# Mutating a minibinder against Kocuria ADP-ribose pyrophosphatase

The target is an ADP-ribose pyrophosphatase from Kocuria, or possibly one domain of it. The site comprises two helices near the C-terminus, their neighbouring loops and an adjacent strand.

Target sequence: MTDVAPDRPAMLHPVPAQRSIVVIPRVHDGSGARTRYGLVQAELDPGGQMLIFPQGPVVDPDELRAGAAVLLEEEFGQGMSAAVIAPLGILYVDPRKEERIDVLLAVARRTDAEYGEALEPAGIPGVEWADDQQLLQHLCSGRITDTTTASALALLHACGEFTR

Starting binder sequence: SDMDEEIERLLREILEYIKDNPRLTQLFALMFNAVVNQISAMGDRMSPDEPREMFRNFLKSFLSMLKSQ

This is the structural model for those sequences.
């Protein structure tokens, strides 16, 4: 099935498809009454106030959860380092390029130490935690316009309570 | 079916809500296409009712968002 990569002719080894992941960070308060999602200020829009879900290139396509954990640690520090990470779906943002973006949901584990402060990781500039109503308001107002983020949110809502 | 009728009603109501707002129309089209593409990518791995449930969930959420403005 798989060709031996170093010995294959160049014409048999296609140019690697652009693959990335987007991670939806999710936290619950201790009662479970309020769910919040982590957004970061986009580095792709240096003049704007655009908010996005963490995203980045796939380093190892066989280790998507590990890639997501690295992104979470880089953006949110230790508050999300023990998150339970599960795949949610795949985005085909540009089907002409066969580009794929794996969408992952990362749920922070509840602990007494994380109950209040882990929901808003301290000292991380450019991070905003938003509940469902605030996410929808950001979409409508144009604070969230990134296609990957909006599309990932669409999948999140399509899956209902997003179990898995 | 009752679910098909609900989906059609939700879609019609959304389209009426956004018809004069190009930004929201583009946003809806983007998000709708993401759901369609996910369903297509899953293919036969979805149960028969799962695609309709996904559309209904998405449409309900999007309409709720429009009305909360």
């Amino acid at each position: 099935m798989t060709d031996v990569a170093p010995d294959r002719p160049a014409m048999l080894h296609p140019v690697p498809a652009q693959r990335s992941i987007v991670v939806i960070p999710r936290v619950h308060d201790g009662s479970g009454a309020r769910t919040r999602y982590g957004l970061v200020q986009a580095e792709l829009d240096p003049g704007g106030q655009m908010l996005i879900f963490p995203q980045g290139p796939v380093v190892d396509p066989d280790e998507l959860r590990a890639g997501a954990a690295v992104l979470l640690e880089e953006e949110f520090g230790q508050g999300m380092s023990a998150a339970v990470i599960a795949p949610l779906g795949i985005l085909y943002v540009d089907p002409r390029k066969e580009e794929r973006i794996d969408v992952l949901l990362a749920v922070a584990r509840r602990t007494d130490a994380e109950y209040g402060e882990a929901l808003e990781p301290a000292g991380i500039p450019g991070v905003e935690w938003a509940d469902d109503q605030q996410l929808l308001q950001h979409l409508c107002s144009g604070r969230i316009t990134d296609t990957t983020t909006a599309s990932a949110l669409a999948l999140l809502h399509a899956c209902g309570e997003f179990t898995r | 079916s009752d679910m098909d009728e609900e989906i059609e009603r939700l879609l019609r109501e959304i389209l009426e809500y956004i018809k004069d707002n190009p930004r929201l129309t583009q946003l809806f089209a983007l998000m709708f296409n993401a759901v369609v593409n996910q369903i297509s990518a899953m293919g036969d791995r979805m149960s028969p009712d799962e695609p309709r449930e996904m559309f209904r969930n998405f449409l309900k959420s999007f309409l709720s968002m429009l009305k909360s403005q």

The 69-residue binder meets the site mainly through its second and third helices. Every residue named below with a number above 69 belongs to the target, and all others to the binder. Each step mutates the incumbent, the best design so far, and is compared with it. All structures, and all gains or losses in binding, come from computation rather than measurement.

## 1. Position 54

Changing Met54 to Asp, in the third helix, ranks far lower. Methionine rests against the target's Ala158, whereas the variant has no reliable binding pose. A short, charged side chain is probably a poor partner for this nonpolar spot.

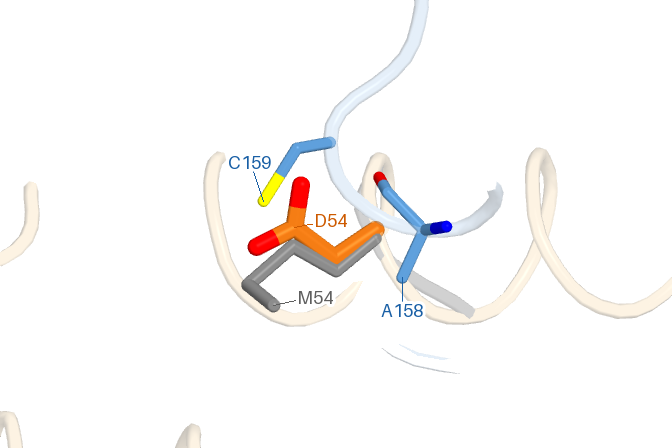
Met54 to Asp, overlaid on the earlier design's pose near Ala158 and Cys159, with the old side chain gray, the new orange and target residues blue. Here and below, any dashes link polar atoms that lie close in one sampled model; the text counts only contacts that most of the models share.

## 2. Positions 42 and 69

With Met42 to Arg and Gln69 to Leu, predicted affinity decreases sharply. Met42, in the second helix, has no consistent target contact, while the terminal Gln69 lies against Cys140. The variant cannot be placed confidently, and neither mutation can be singled out.

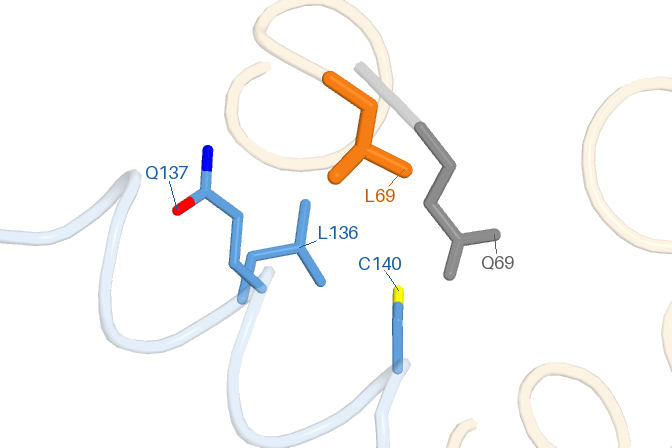
Gln69 to Leu beside the target's Leu136, Gln137 and Cys140.

## 3. Position 65

Met65 to Asp makes the modelled interaction much weaker. From the third helix, methionine covers Leu136, Leu139 and Cys140; with aspartate, no dependable pose emerges. Stripping water from a carboxylate against these nonpolar residues is likely to be costly.

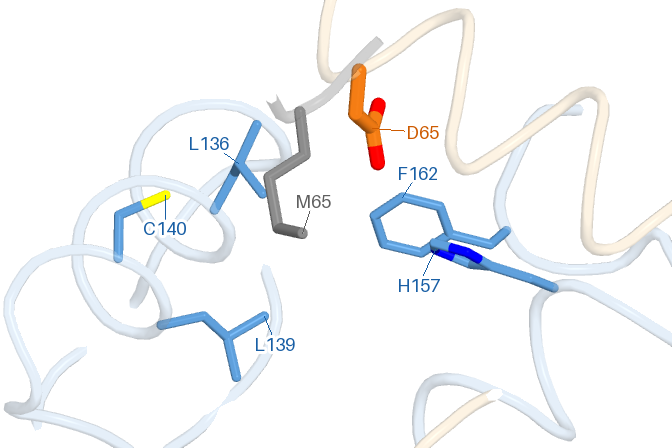
Met65 to Asp with Leu136, Leu139, Cys140, His157 and Phe162.

## 4. Position 38

The design ranks far lower with Gln38 to Ile, in the second helix. Glutamine hydrogen-bonds to the backbone of Ile90 in the target strand and leans on Leu155. Isoleucine's side chain cannot form that bond, which may be why the variant's placement is uncertain.

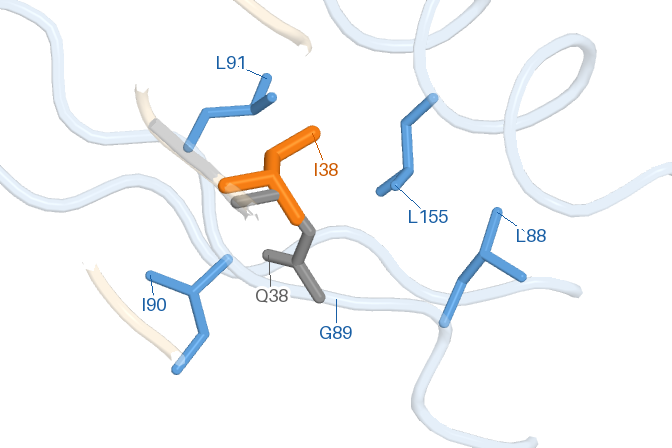
Gln38 to Ile with Leu88, Gly89, Ile90, Leu91 and Leu155.

## 5. Positions 31 and 69

Combining Met31 to Trp with Gln69 to Val greatly decreases predicted affinity. Met31 sits among Leu139, Ala150 and Ala154, Gln69 touches Cys140, and the variant has no convincing pose. Tryptophan may be too bulky between the target helices, though its effect is not isolated.

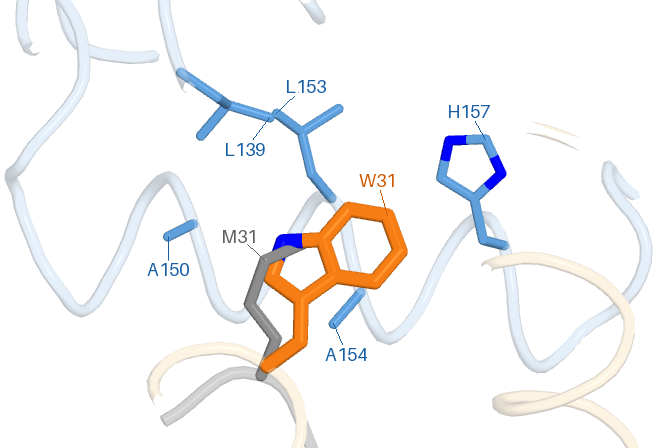
Met31 to Trp among Leu139, Ala150, Leu153, Ala154 and His157.

## 6. Positions 38 and 64

Gln38 to Asn together with Ser64 to Lys ranks higher and becomes the incumbent. Asparagine keeps the Ile90 backbone bond and the Leu155 contact, while neither residue at 64, in the third helix, steadily touches the target. Ala41 and Met42 now reach Ile90, although Met31 loses Ala150 and Met65 loses Cys140. The shorter amide may draw the second helix toward the strand, but the credit belongs to the pair.

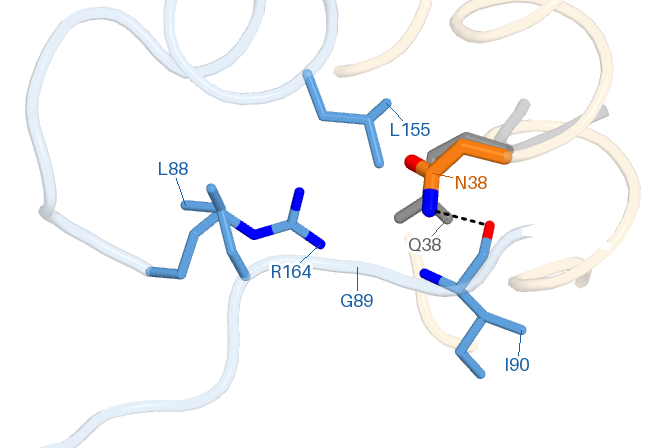
Gln38 to Asn near Leu88, Gly89, Ile90, Leu155 and Arg164.

## 7. Positions 54 and 61

Met54 to Val with Ser61 to Tyr leaves predicted affinity about unchanged, so the incumbent stays. Valine adds Cys159 and Phe162 to the Ala158 contact. Tyrosine, further along the third helix, gives up serine's hydrogen bond to His157 but lies against both His157 and Leu136. Glu53 gains Phe162 and Met42 loses Ile90; the gains and losses appear to cancel.

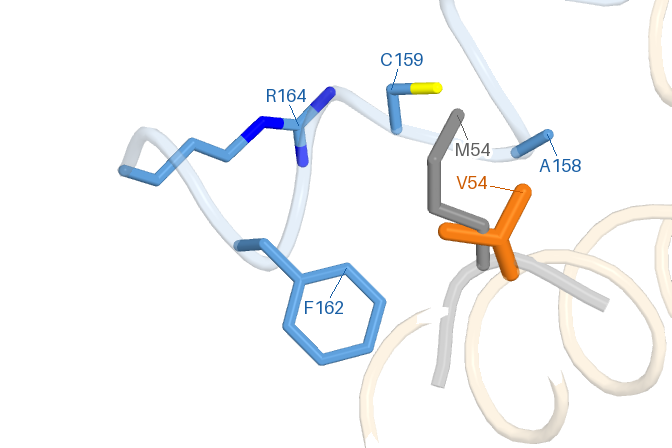
Met54 to Val with Ala158, Cys159, Phe162 and Arg164.

## 8. Positions 34 and 65

The modelled interaction gets much weaker with Ala34 to Trp and Met65 to Val. The incumbent's Ala34 fits against Ser151 and its Met65 against Leu136, but the variant finds no trustworthy pose. Tryptophan plausibly crowds the target helix, though valine may contribute too.

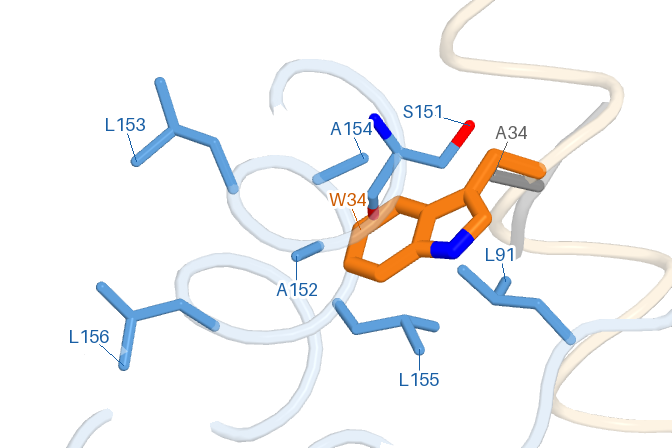
Ala34 to Trp, overlaid on the earlier design's pose, beside Leu91 and Ser151 through Leu156.

## 9. Position 54

On its own, Met54 to Val ranks far lower. The shorter side chain only grazes Ala158, Asn57 loses its bond to that residue's backbone, and Ala41 leaves Ile90. Phe58 and Met65 gain His157, apparently too little in return. The comparison suggests that Tyr61 compensates for valine in step 7.

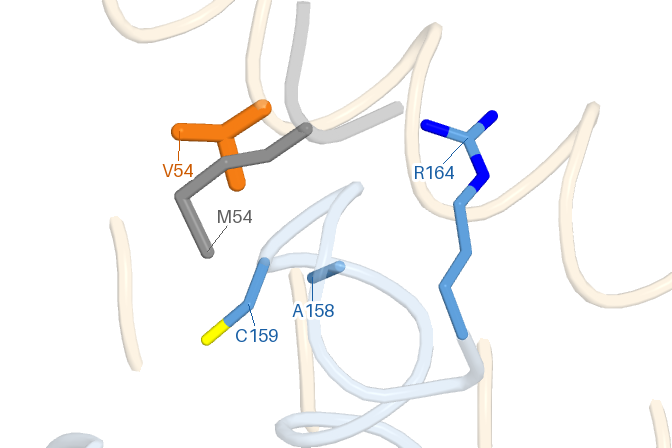
Met54 to Val near Ala158, Cys159 and Arg164.

## 10. Positions 30 and 58

Predicted affinity decreases steeply with Leu30 to Thr and Phe58 to Ser. Leu30, in the second helix, contacts Thr147, and Phe58, in the third, covers Ala154 and Ala158. Both replacements are smaller and more polar, so lost hydrophobic packing could explain why no pose is well supported.

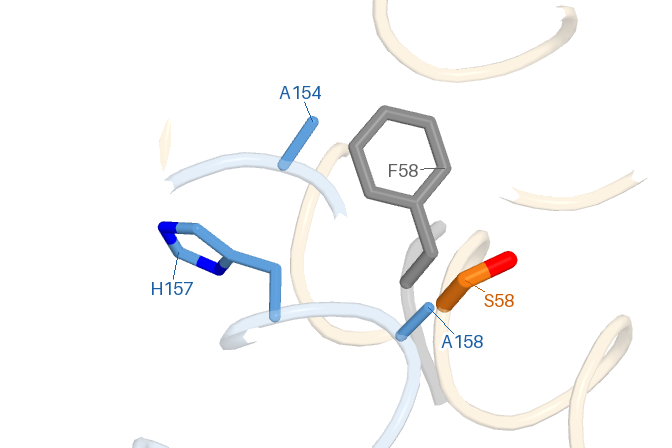
Phe58 to Ser opposite Ala154, His157 and Ala158.

## 11. Position 65

Met65 to His strengthens the modelled interaction and is carried forward. Histidine keeps the Leu136 contact, while Leu30 gains Ala150 and Asn37, in the second helix, gains Leu91. Unlike aspartate, its ring can pack while remaining uncharged. The new contacts lie elsewhere, hinting at a shift of the whole binder.

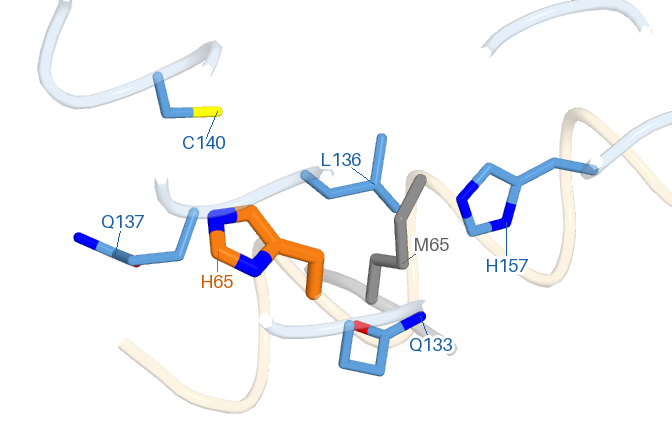
Met65 to His with Gln133, Leu136, Gln137, Cys140 and His157.

## 12. Positions 23 and 30

The pair Arg23 to Ser and Leu30 to Phe ranks lower. Arginine, in the second helix, hydrogen-bonds to the backbones of Leu139 and Cys140, whereas serine makes no lasting contact. Phenylalanine retains Thr147 and Ala150, but Phe58 loses Ala154. The missing backbone bonds are a plausible cause, although the two mutations are confounded.

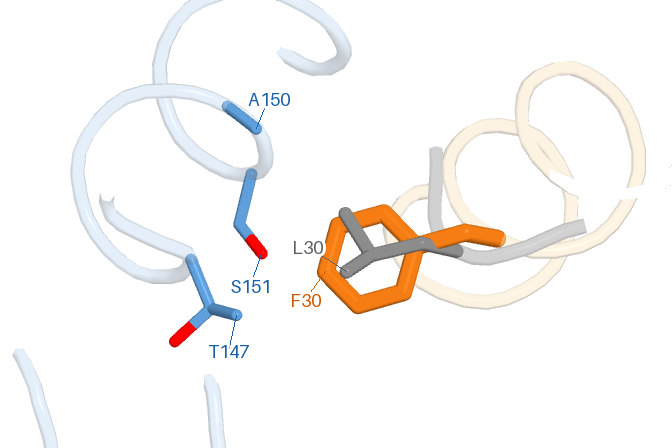
Leu30 to Phe beside Thr147, Ala150 and Ser151.

## 13. Position 54

Met54 to Arg brings a large decrease in predicted affinity. Arginine still touches Ala158, His65 gains Cys140, and Ser68 gains a hydrogen bond to Gln133, so the contacts do not explain the loss. As with aspartate, charge may be unwelcome here.

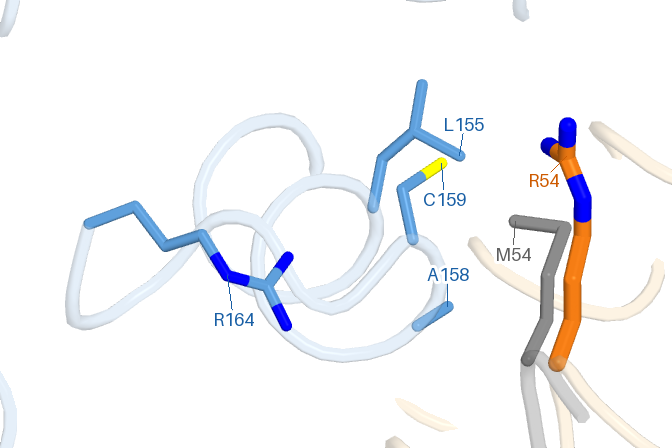
Met54 to Arg with Leu155, Ala158, Cys159 and Arg164.

## 14. Positions 35 and 37

With Val35 to Ala and Asn37 to Ser, the design ranks far lower. Val35 meets Ala154 and Ala158, while Asn37 rests on Leu91 and bonds to the Tyr92 backbone. The variant lacks a credible pose, perhaps because shortening both side chains loosens the second helix's hold on helix and strand together.

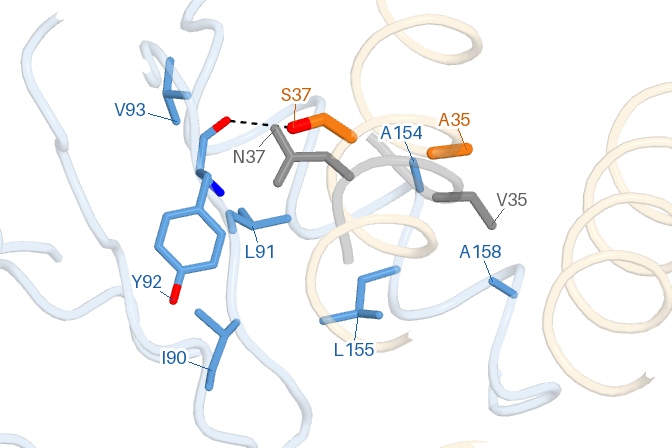
Asn37 to Ser and Val35 to Ala with Ile90 through Val93, Ala154, Leu155 and Ala158.

## 15. Position 68

Ser68 to Ala increases predicted affinity, giving a new incumbent. Serine has no consistent target contact, and alanine merely brushes Gln133. Elsewhere, Phe58 gains His157, Lys64 bonds to the Phe162 backbone, and His65 bonds to Asp132. Alanine favors helical structure and may steady the end of the third helix, positioning these neighbours.

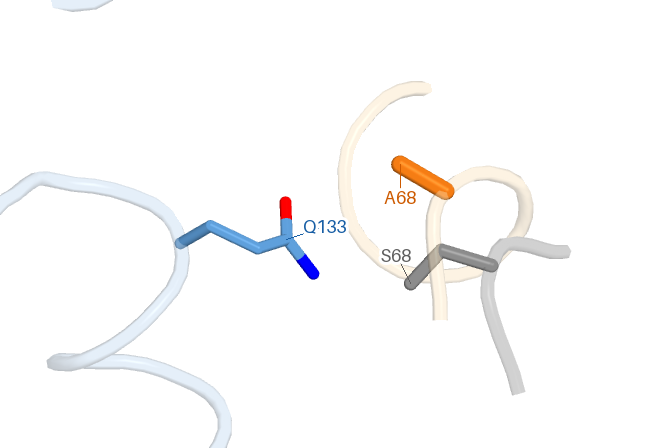
Ser68 to Ala next to Gln133.

## 16. Position 30

Leu30 to Phe alone makes the modelled interaction far weaker. The contact moves from Ala150 to Thr147, Met31 loses Leu153, and Asn37 loses both Leu91 and its Tyr92 backbone bond. The larger ring may displace the second helix. Phenylalanine could therefore share the blame in step 12, although that incumbent differs.

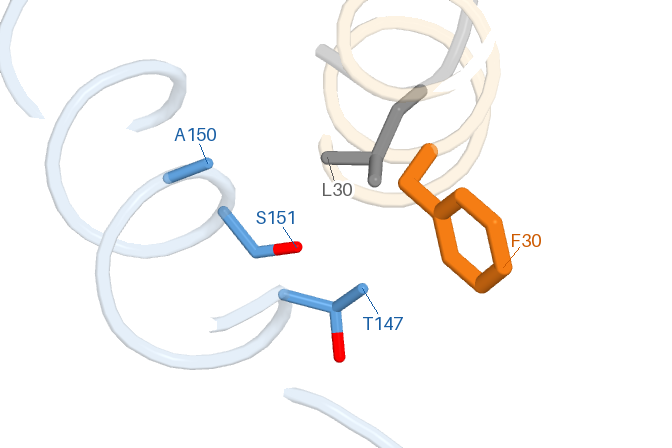
Leu30 to Phe near Thr147, Ala150 and Ser151.

## 17. Position 23

Arg23 to Met ranks far lower. Methionine is long but has no hydrogen-bond donor in its side chain, and only a faint Cys140 contact replaces the two backbone bonds. Phe58 also loses His157, Lys64 its Phe162 bond, and His65 a backbone bond to Gln133. Arginine thus seems to anchor the wider pose.

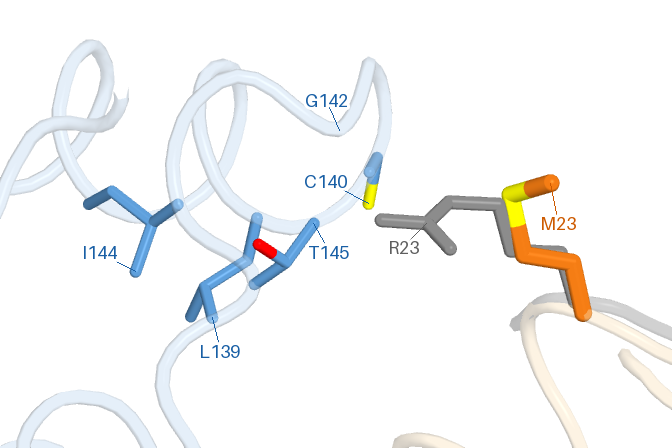
Arg23 to Met with Leu139, Cys140, Gly142, Ile144 and Thr145.

## 18. Positions 23 and 54

Arg23 to Tyr plus Met54 to Phe decreases predicted affinity greatly. Tyrosine lies against Leu139 and Cys140 but keeps only the Leu139 backbone bond, and phenylalanine spreads over Leu155, Ala158 and Cys159. Meanwhile Leu30 loses Ala150, and Asn37 loses Leu91 and its Tyr92 bond. Either ring might unseat the second helix.

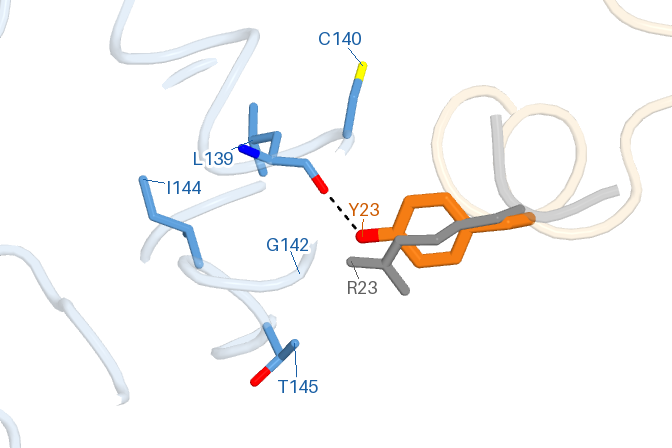
Arg23 to Tyr with Leu139, Cys140, Gly142, Ile144 and Thr145.

## The resulting design

The best design, from step 15, carries Gln38 to Asn, Ser64 to Lys, Met65 to His and Ser68 to Ala. It ranks far higher than the start, and its interface is predicted with confidence.

Final binder sequence: SDMDEEIERLLREILEYIKDNPRLTQLFALMFNAVVNNISAMGDRMSPDEPREMFRNFLKSFLKHLKAQ

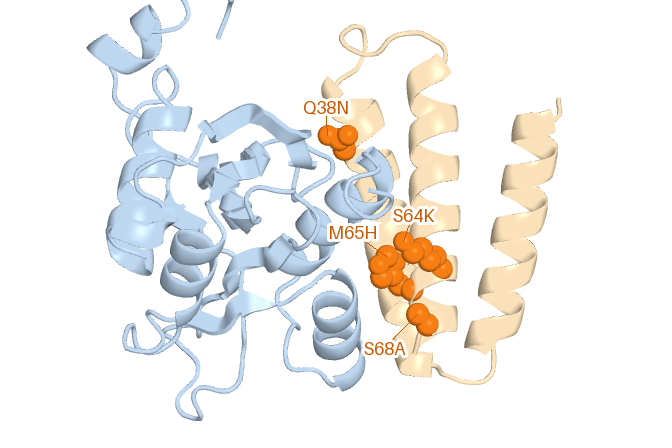
The final complex, with the target pale blue, the binder pale orange and side chains that differ from the start as orange spheres.

## What the target wants

The predictions favor a close-fitting nonpolar core over the target's Leu139, Ala150, Ser151, Ala154 and Ala158. The binder supplies it with leucines at 27 and 30, flexible methionines at 31 and 54, a small Ala34, Val35 and an aromatic Phe58.

Around this core, they favor hydrogen bonds to the target backbone: Arg23 to Leu139 and Cys140, Asn37 to Tyr92, Asn38 to Ile90, Asn57 to Ala158 and Lys64 to Phe162. The third helix fares best with a polar ring at 65, which reaches Asp132, and alanine at 68.

They disfavor charge or a lone valine at 54, aspartate at 65, phenylalanine at 30, and nonpolar replacements for the donors at 23 and 38. Tryptophan at 31 or 34 and smaller residues at 35, 37 or 58 also look risky, though these appear only in pairs.